Sequence changes in an antibody Fv directed at ribosomal protein uL18

The target was the bacterial large ribosomal subunit protein uL18.

Target sequence: MSQVDKTARRQKIKARSRAVVRGTQERPRLCVFRSLSQIYAQLIDDESGKTLMAASSMSKENAGLTGTKSEVSAAIGKQIAEKALAQGISRVVFDRNGFRYHGRIKALADGAREAGLIF

Starting Fv, with the heavy chain (HC) and light chain (LC) each numbered sequentially: VH: QVQLQQSGPRLVRPSQTLSLTCAISGDSVSSGSSWWSWIRQSPSRGLEWLGRTFFAVFWSNKYAVSVESRITVNPDTSRNQFTLQLNSVTPEDTALYYCARARFDETSGGAFDYWGQGTLVTVSS VL: QSALTQPASVSGSPGQSITISCTGTSSDIGRYNLVHWYQQHPDKAPKVLLYEVSKRPSGVSSRFSGSKSGNTASLTISGLQAEDQADYHCQSLADGARFVFGGGTKLTVL

Here is the predicted structure of the unmutated complex.
């Protein structure tokens, strides 16, 4: 399956997921996106359309972050969870954003739980 | 039905290492959603969280600041257990020791939902 | 020297309401909503009474309620009953992804 075909398939899965998964300011949506080499996480309040906070493997603060892609993904999960918890956000709705719940996506979720985030 | 079964000595001499084991049934020490913790209780200090191990991609440990220079929590996936090692003990380490699970899900919220039976450890010469 | 401060003891008569306080800092109770309460009867392990400040597990009576304001969490027991005589412990998430407990409160039902 080509990269274009996988992207189109992911958009279909993503559209179905959003019909069920919505975030609020009190319980935002933890939305995950991965590329071949990078991973991103956002906390989104769907009622206001605002991104409340974000973490990315591309960010400057993570330039020294090393390890396998799964190890990096767990670190990003821990980082977004630490940011959320420090702002009084303890519960989220996890949105795998059309990706399967395994590998790097699962690693990110586990890292978030390591920091104490509830979902 | 999750059960945590503790084992280990009840008398330890000062300056030695206290070692306790917590065997898990009904769950996996490597489940990825739970902190596997050691907690102790004494009349003078009440409950005191000592530290925990957690599995994601790799094992991650976190310890209470008060003991972090002396403590190790070691998981053992082949035996489905985790251990406490507390070095250089003194009589102030005399306490009732518990292992416990904290699960980070909607119904438990990170509270300790399963506890071992407790092991009273006396540190005395 | 518990990280969280609780009164050592409280007492009340059957039918009364009592409140147990748990005071921490801006690095624990003041920052996080992962604040839990445990009930412990003699010779038994603690049991979860409340989690996340005020949520009750299935099977816990609505006579138990919780709140927090600033750096202080509170457990309120209404309609006090003889079986409520126990030790009560508070717990909070703290900075550095650690848990901290209070020193415990012995409740005596008169």

All structures, and all gains and losses in binding, were computational estimates rather than measurements.

Binding was first examined for HC A56H + HC V57N + LC K55H, and the result was a large predicted loss relative to the starting design, which remained the template. HC Ala56 had rested against target Asp110, HC Val57 against target Ser70, Glu71 and Ala107, and LC Lys55 beside the like-charged target Arg91. The variant could not be placed reliably. Any relief of charge repulsion may have been outweighed by putting more polar side chains against the target helices.

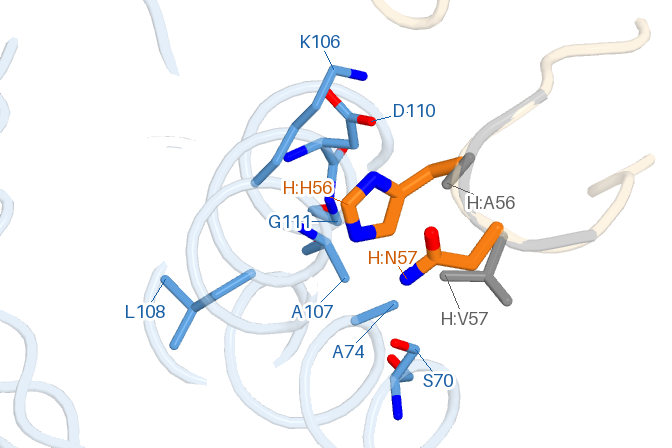
HC V57N and HC A56H are overlaid on the template pose near target Ser70, Ala107 and Asp110, with old side chains gray, new ones orange and target residues blue. In every panel, a dashed line is a polar contact in that particular model; the description keeps to bonds found in a majority of the models.

When HC E106Q + LC N33Y + LC L93I was applied, modelled binding weakened sharply. In the template, HC Glu106 formed a salt bridge with target Arg27, LC Asn33 hydrogen-bonded to the backbone of target Gly88, and LC Leu93 touched target Leu85. No dependable complex emerged, but neutral glutamine could not have preserved the salt bridge, which was one plausible cost.

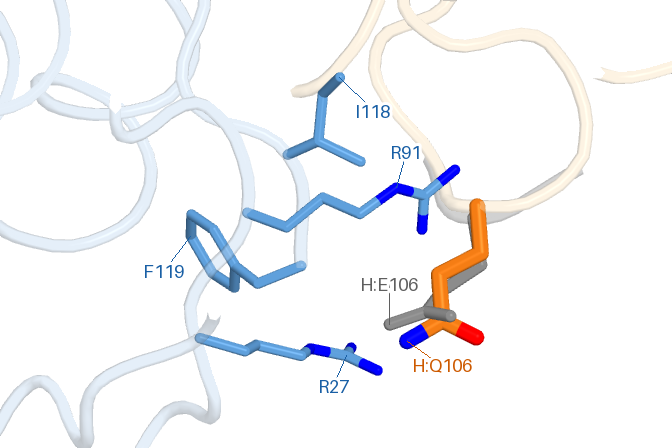
HC E106Q is overlaid on the template pose near target Arg27, Arg91 and Phe119.

Relative to the template, HC V57F + LC Y32W + LC E52Y was predicted to bind far worse. LC Tyr32 had lain against target Leu85, and LC Glu52 had paired with target Arg91. The new arrangement was uncertain. Because the changes enlarged three contacting side chains and removed a negative charge, either crowding or the missing salt bridge could have contributed.

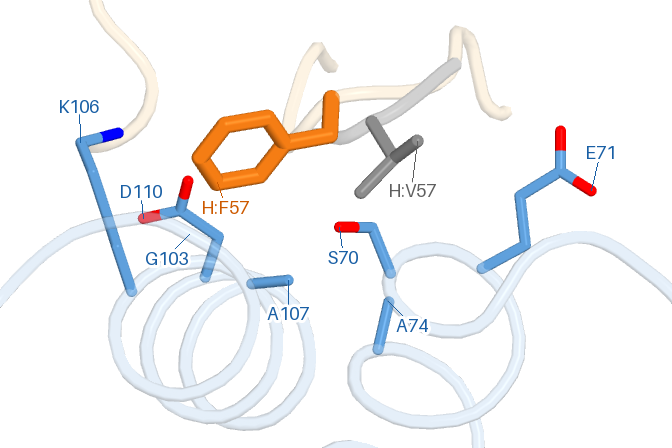
HC V57F is overlaid on the template pose beside target Ser70, Glu71 and Ala107.

Introducing HC V57K + HC S60Y + HC E106M + LC N33L greatly lowered computed binding and left no trustworthy pose. HC Ser60 had hydrogen-bonded to target Glu114, a contact that the much longer tyrosine was unlikely to reproduce. Likewise, HC Met106 offered no charge to target Arg27, and LC Leu33 had no side-chain donor for target Gly88.

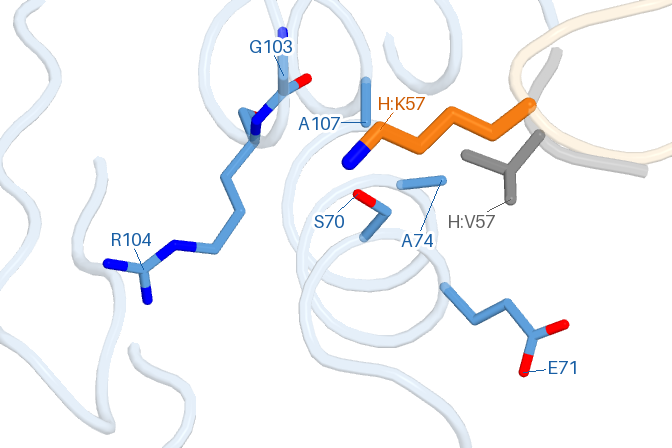
HC V57K is overlaid on the template pose near target Glu71, Arg104 and Ala107.

The outcome of HC V57S + HC F104E + LC K55Q was a large loss of predicted binding. HC Phe104 had covered target Gly116 while its backbone hydrogen-bonded to target Arg113. The variant's contacts could not be established. A carboxylate may have been costly to bury near target Gly116, and serine would have supplied less nonpolar surface than HC Val57.

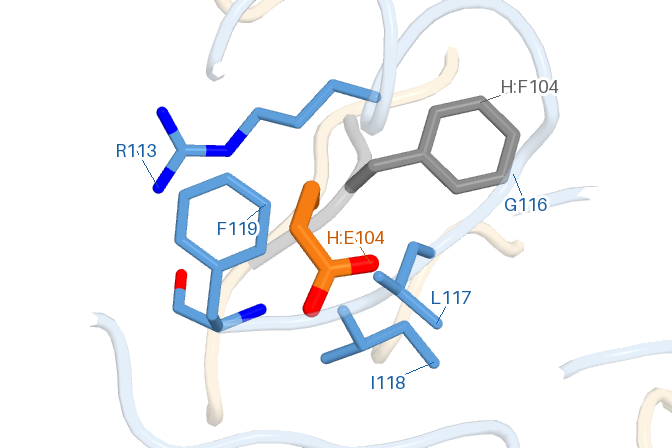
HC F104E is overlaid on the template pose beside target Arg113, Gly116 and Ile118.

The binder bearing HC V57F + LC R31G + LC D95G was expected to engage the target far less tightly than the template. LC Arg31 had leaned on target Ala86, whereas LC Asp95 had made no consistent contact. With no reliable model of the complex, a poor fit of HC Phe57 and loops loosened by glycine both remained possible explanations.

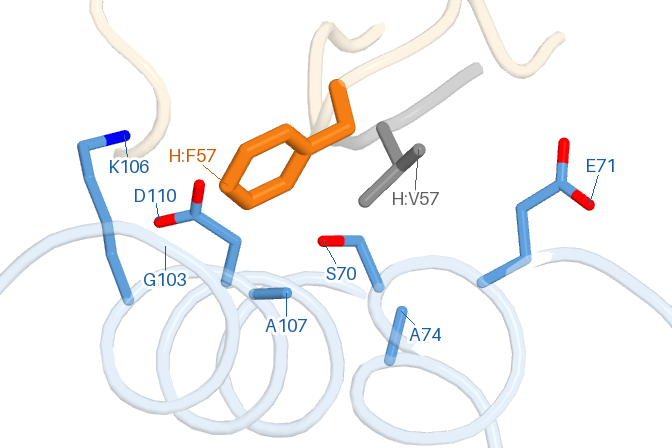
HC V57F is shown with target Ser70, Glu71, Ala74 and Ala107.

Binding was next examined for HC W35H + HC S60Y + LC R31I + LC L34N, and the computed result was a steep loss. HC Trp35 had lain against target Glu114 and hydrogen-bonded to its backbone, while LC Leu34 had contacted target Ser90 and Ile118. The binding mode became unclear, perhaps because HC Trp35 and HC Ser60, both partners of target Glu114, were replaced together.

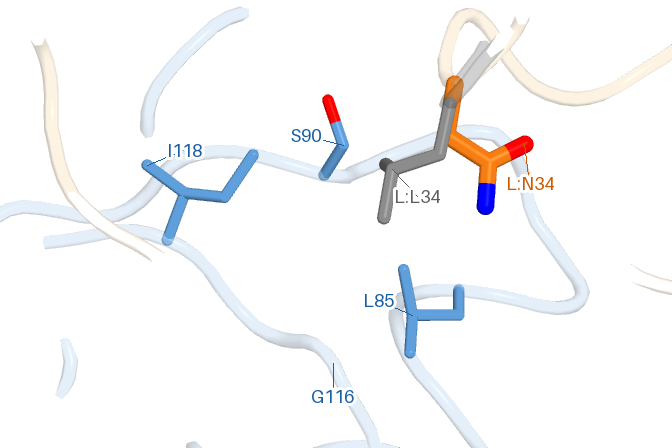
LC L34N is overlaid on the template pose near target Leu85, Ser90 and Ile118.

With HC V57Q + LC R31G + LC K55P + LC R56S applied, predicted binding weakened greatly, and no pose could be assigned with confidence. Of the replaced residues, only LC Arg56 had lacked a steady contact. Glutamine may have fitted poorly where HC Val57 met target Ala107, although glycine and proline could also have distorted the light-chain loops. The starting design was still the template.

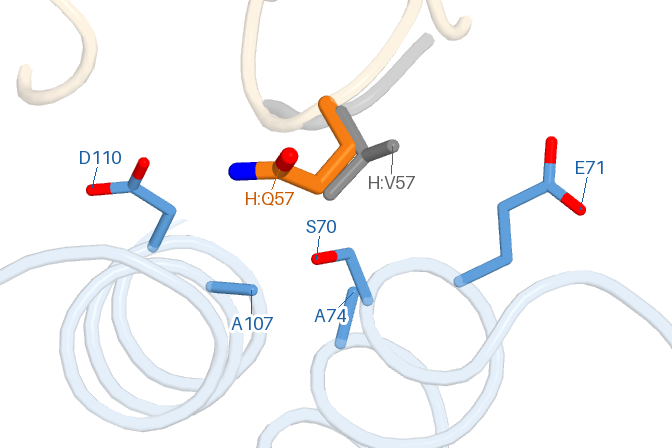
HC V57Q is shown with target Ser70, Glu71 and Ala107.

Compared with the template, HC V29I + HC D105T + LC Y51N + LC L93F was predicted to bind better, and all four changes were carried forward. LC Phe93 kept the leucine's contact with target Leu85, presumably offering it a broader nonpolar face. HC Ile29 made no steady contact, and HC Thr105 and LC Asn51 only grazed the target, like their predecessors. Elsewhere, HC Trp35 gained a hydrogen bond to the backbone of target Arg113, and HC Glu106 settled against target Arg27 and Phe119. This suggested better seating of existing contacts, although no single change could be credited.

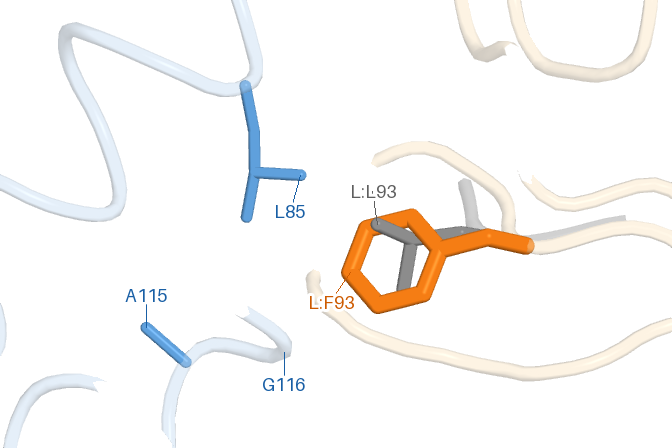
LC L93F is shown with target Leu85, Ala115 and Gly116.

Introducing HC G32D + HC A56S + HC F104L + HC G109A lowered modelled binding, and the template was kept. HC Asp32 formed salt bridges with target Lys106 and Arg113 but approached the like-charged target Asp110, to which HC Ser56 hydrogen-bonded. HC Ala109 reached target Ile118, whereas HC Leu104 no longer covered target Gly116. HC Trp35 also lost its hydrogen bonds to the target backbone, and HC Phe54 its contact with target Arg113. These losses apparently outweighed the new interactions.

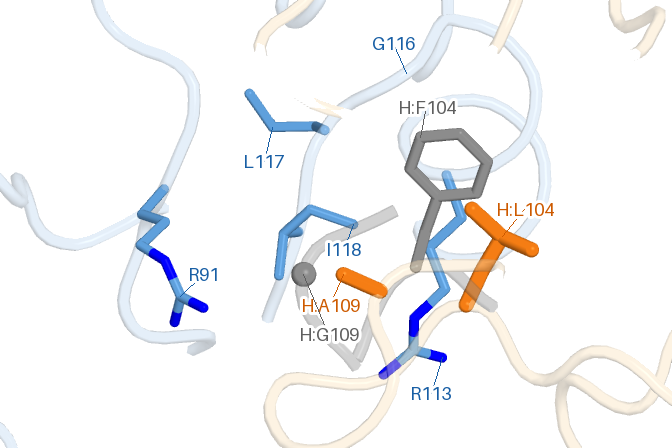
HC F104L and HC G109A are shown with target Arg113, Gly116 and Ile118.

The outcome of HC S33L + HC A56S + HC F58S + HC F104Q was a predicted gain in binding, and this variant became the template. HC Gln104 retained the contacts with target Arg113 and hydrogen-bonded to the backbone of target Gly116. Its amide can donate a hydrogen bond, unlike the phenylalanine, glutamate and leucine side chains seen there earlier. HC Leu33 brought a larger nonpolar group against target Arg113, HC Ser56 stayed against target Asp110, and LC Phe93 now reached target Gly116. HC Ser58 gave up the contact with target Glu71, which therefore seemed dispensable. HC A56S had also appeared in the preceding, weaker variant, so its own effect was unresolved.

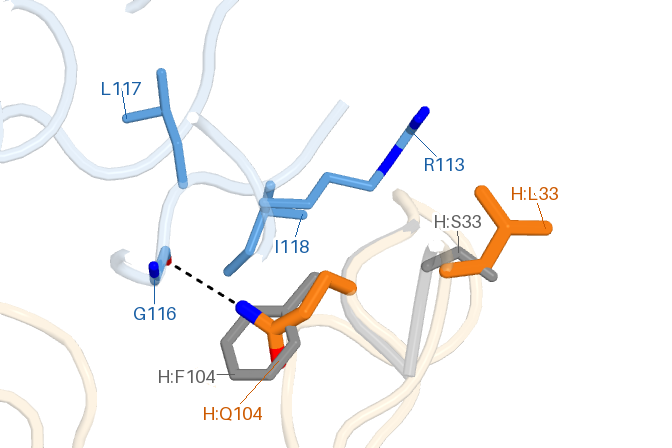
HC F104Q and HC S33L are shown with target Arg113, Gly116 and Ile118.

The binder bearing HC G32D + HC W35K + HC F54H + HC S60K was computed to engage the target much less tightly than the template. HC Phe54 had spanned target Asp110, Arg113 and Glu114, alongside the hydrogen bonds from HC Trp35 and HC Ser60. No credible pose was obtained. Lysines might have been expected to complement target Glu114, but charge apparently could not substitute for aromatic packing and well-placed hydrogen bonds in this combination.

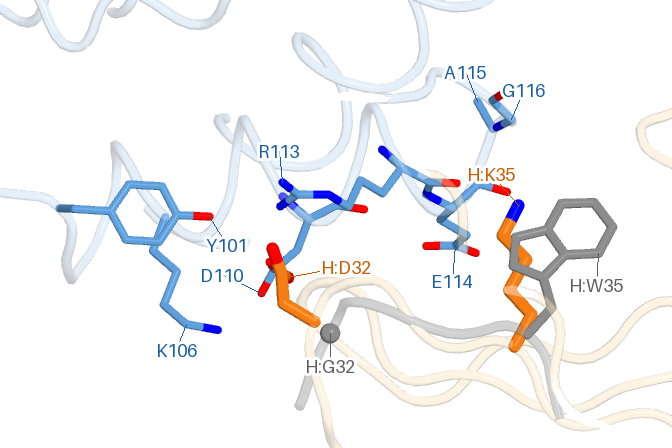
HC W35K and HC G32D are overlaid on the template pose near target Lys106, Asp110, Arg113 and Glu114.

For HC R52E + HC F54A + LC N51P, the result was a large loss of modelled binding, with the variant's placement left uncertain. HC Arg52 and LC Asn51 had only brushed target Glu114 and Arg91, respectively. Removing the HC Phe54 ring probably left a gap against the helix, HC Glu52 may have repelled target Glu114, and proline may have strained the light-chain framework.

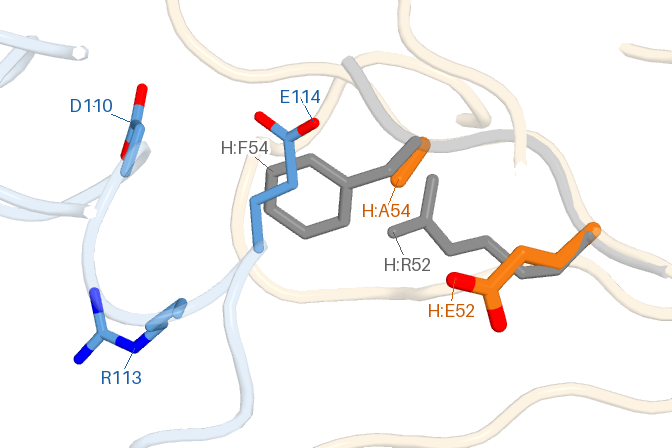
HC F54A and HC R52E are overlaid on the template pose beside target Asp110, Arg113 and Glu114.

When HC W35D + HC S56A + HC E106D + LC E52D was applied, predicted binding fell steeply, and the new contacts could not be determined. The aspartates at HC 106 and LC 52 preserved charge but may have been too short to pair with target Arg27 and Arg91. However, HC W35D alone might have explained the loss, since it exchanged the indole and its hydrogen-bond donor for an acid beside target Glu114.

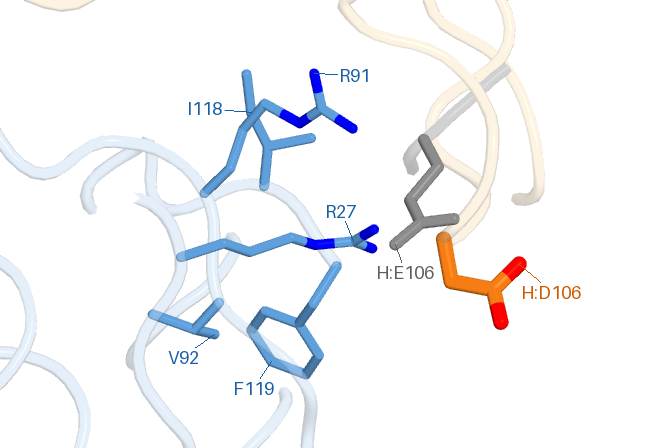
HC E106D is shown with target Arg27, Arg91 and Phe119.

Relative to the template, HC G109W + LC Y32I + LC L34S + LC F93N was expected to bind far worse. LC Tyr32, Leu34 and Phe93 had together covered target Leu85, Ser90 and Gly116, and none of their smaller replacements held a steady contact. Hydrogen bonds from HC Trp35, HC Glu106 and LC Asn33 to target Arg113, Arg91 and Gly88, respectively, also disappeared. HC Trp109 met target Ile118 and HC Arg52 paired with target Glu114, but these additions evidently did not compensate.

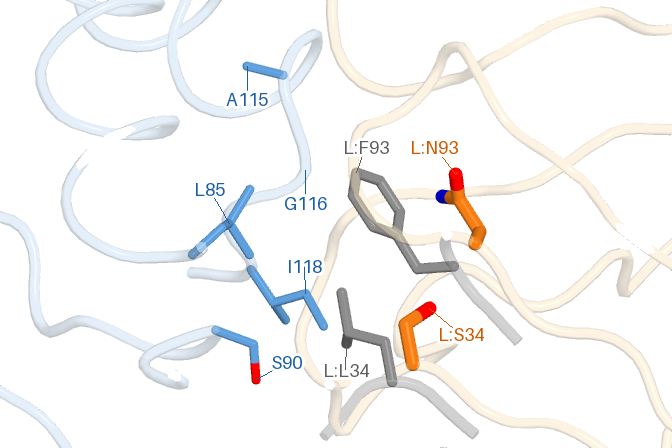
LC L34S and LC F93N are shown with target Leu85, Ser90 and Gly116.

Introducing HC T105D + LC N51Y + LC F99L raised predicted binding, and the changes were retained. The first two restored starting residues that made only marginal contact, and LC 99 had no steady contact before or after. The hydrogen bonds from HC Gln104 to target Gly116 and from LC Asn33 to target Gly88 were lost, so the contacts did not explain the improvement.

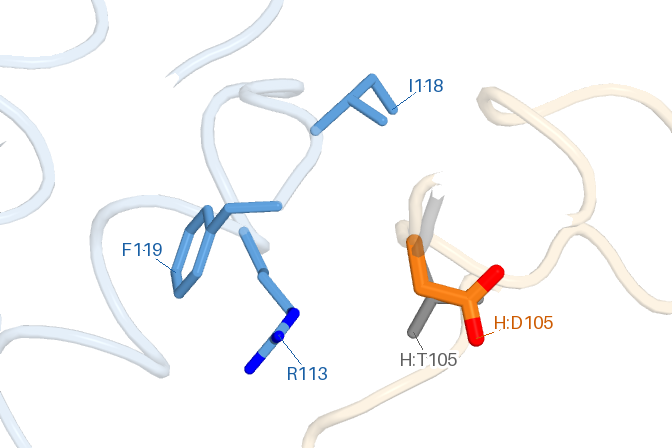
HC T105D is shown with target Arg113, Ile118 and Phe119.

This variant was the best overall and was predicted to bind far better than the starting design, with a confidently modelled interface. Its net changes were HC V29I + HC S33L + HC A56S + HC F58S + HC F104Q + LC L93F + LC F99L.

Final Fv: VH: QVQLQQSGPRLVRPSQTLSLTCAISGDSISSGLSWWSWIRQSPSRGLEWLGRTFFSVSWSNKYAVSVESRITVNPDTSRNQFTLQLNSVTPEDTALYYCARARQDETSGGAFDYWGQGTLVTVSS VL: QSALTQPASVSGSPGQSITISCTGTSSDIGRYNLVHWYQQHPDKAPKVLLYEVSKRPSGVSSRFSGSKSGNTASLTISGLQAEDQADYHCQSFADGARLVFGGGTKLTVL

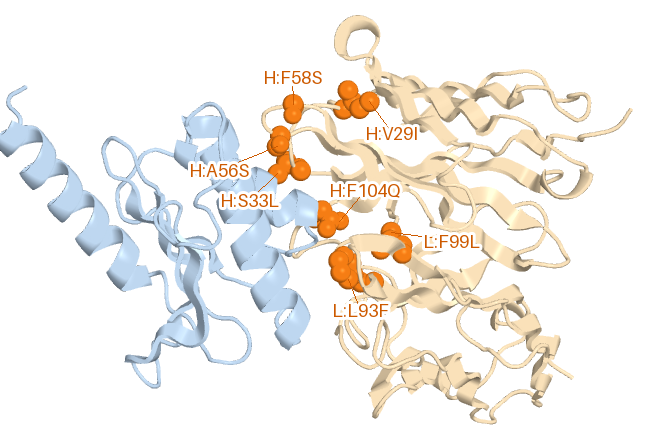
The final complex is shown with the target pale blue, the binder pale orange and the side chains that differ from the start as orange spheres.

Because changes were always made in groups, preferences at single positions remained inferences. Against the target helix bearing Asp110, Arg113 and Glu114, the predictions favored the aromatic HC Trp35 and HC Phe54 and a small hydrogen-bonding serine at HC 60, with a nonpolar leucine at HC 33 and a neutral glutamine at HC 104 beside target Arg113. They also favored a compact valine at HC 57, near target Ser70 and Glu71, and glutamates at HC 106 and LC 52 to pair with target Arg27 and Arg91. The surface around target Leu85, Ser90 and Gly116 was best served by the bulky, largely nonpolar LC Tyr32, Leu34 and Phe93.

The predictions disfavored variants that put polar or bulky residues at HC 57, enlarged HC Ser60, shortened or neutralized the glutamates, or replaced the aromatics at HC 35, HC 54, LC 32 and LC 93 with smaller residues. Preserving this packing and the hydrogen bonds from HC Trp35 to the target backbone appeared to matter more than adding salt bridges.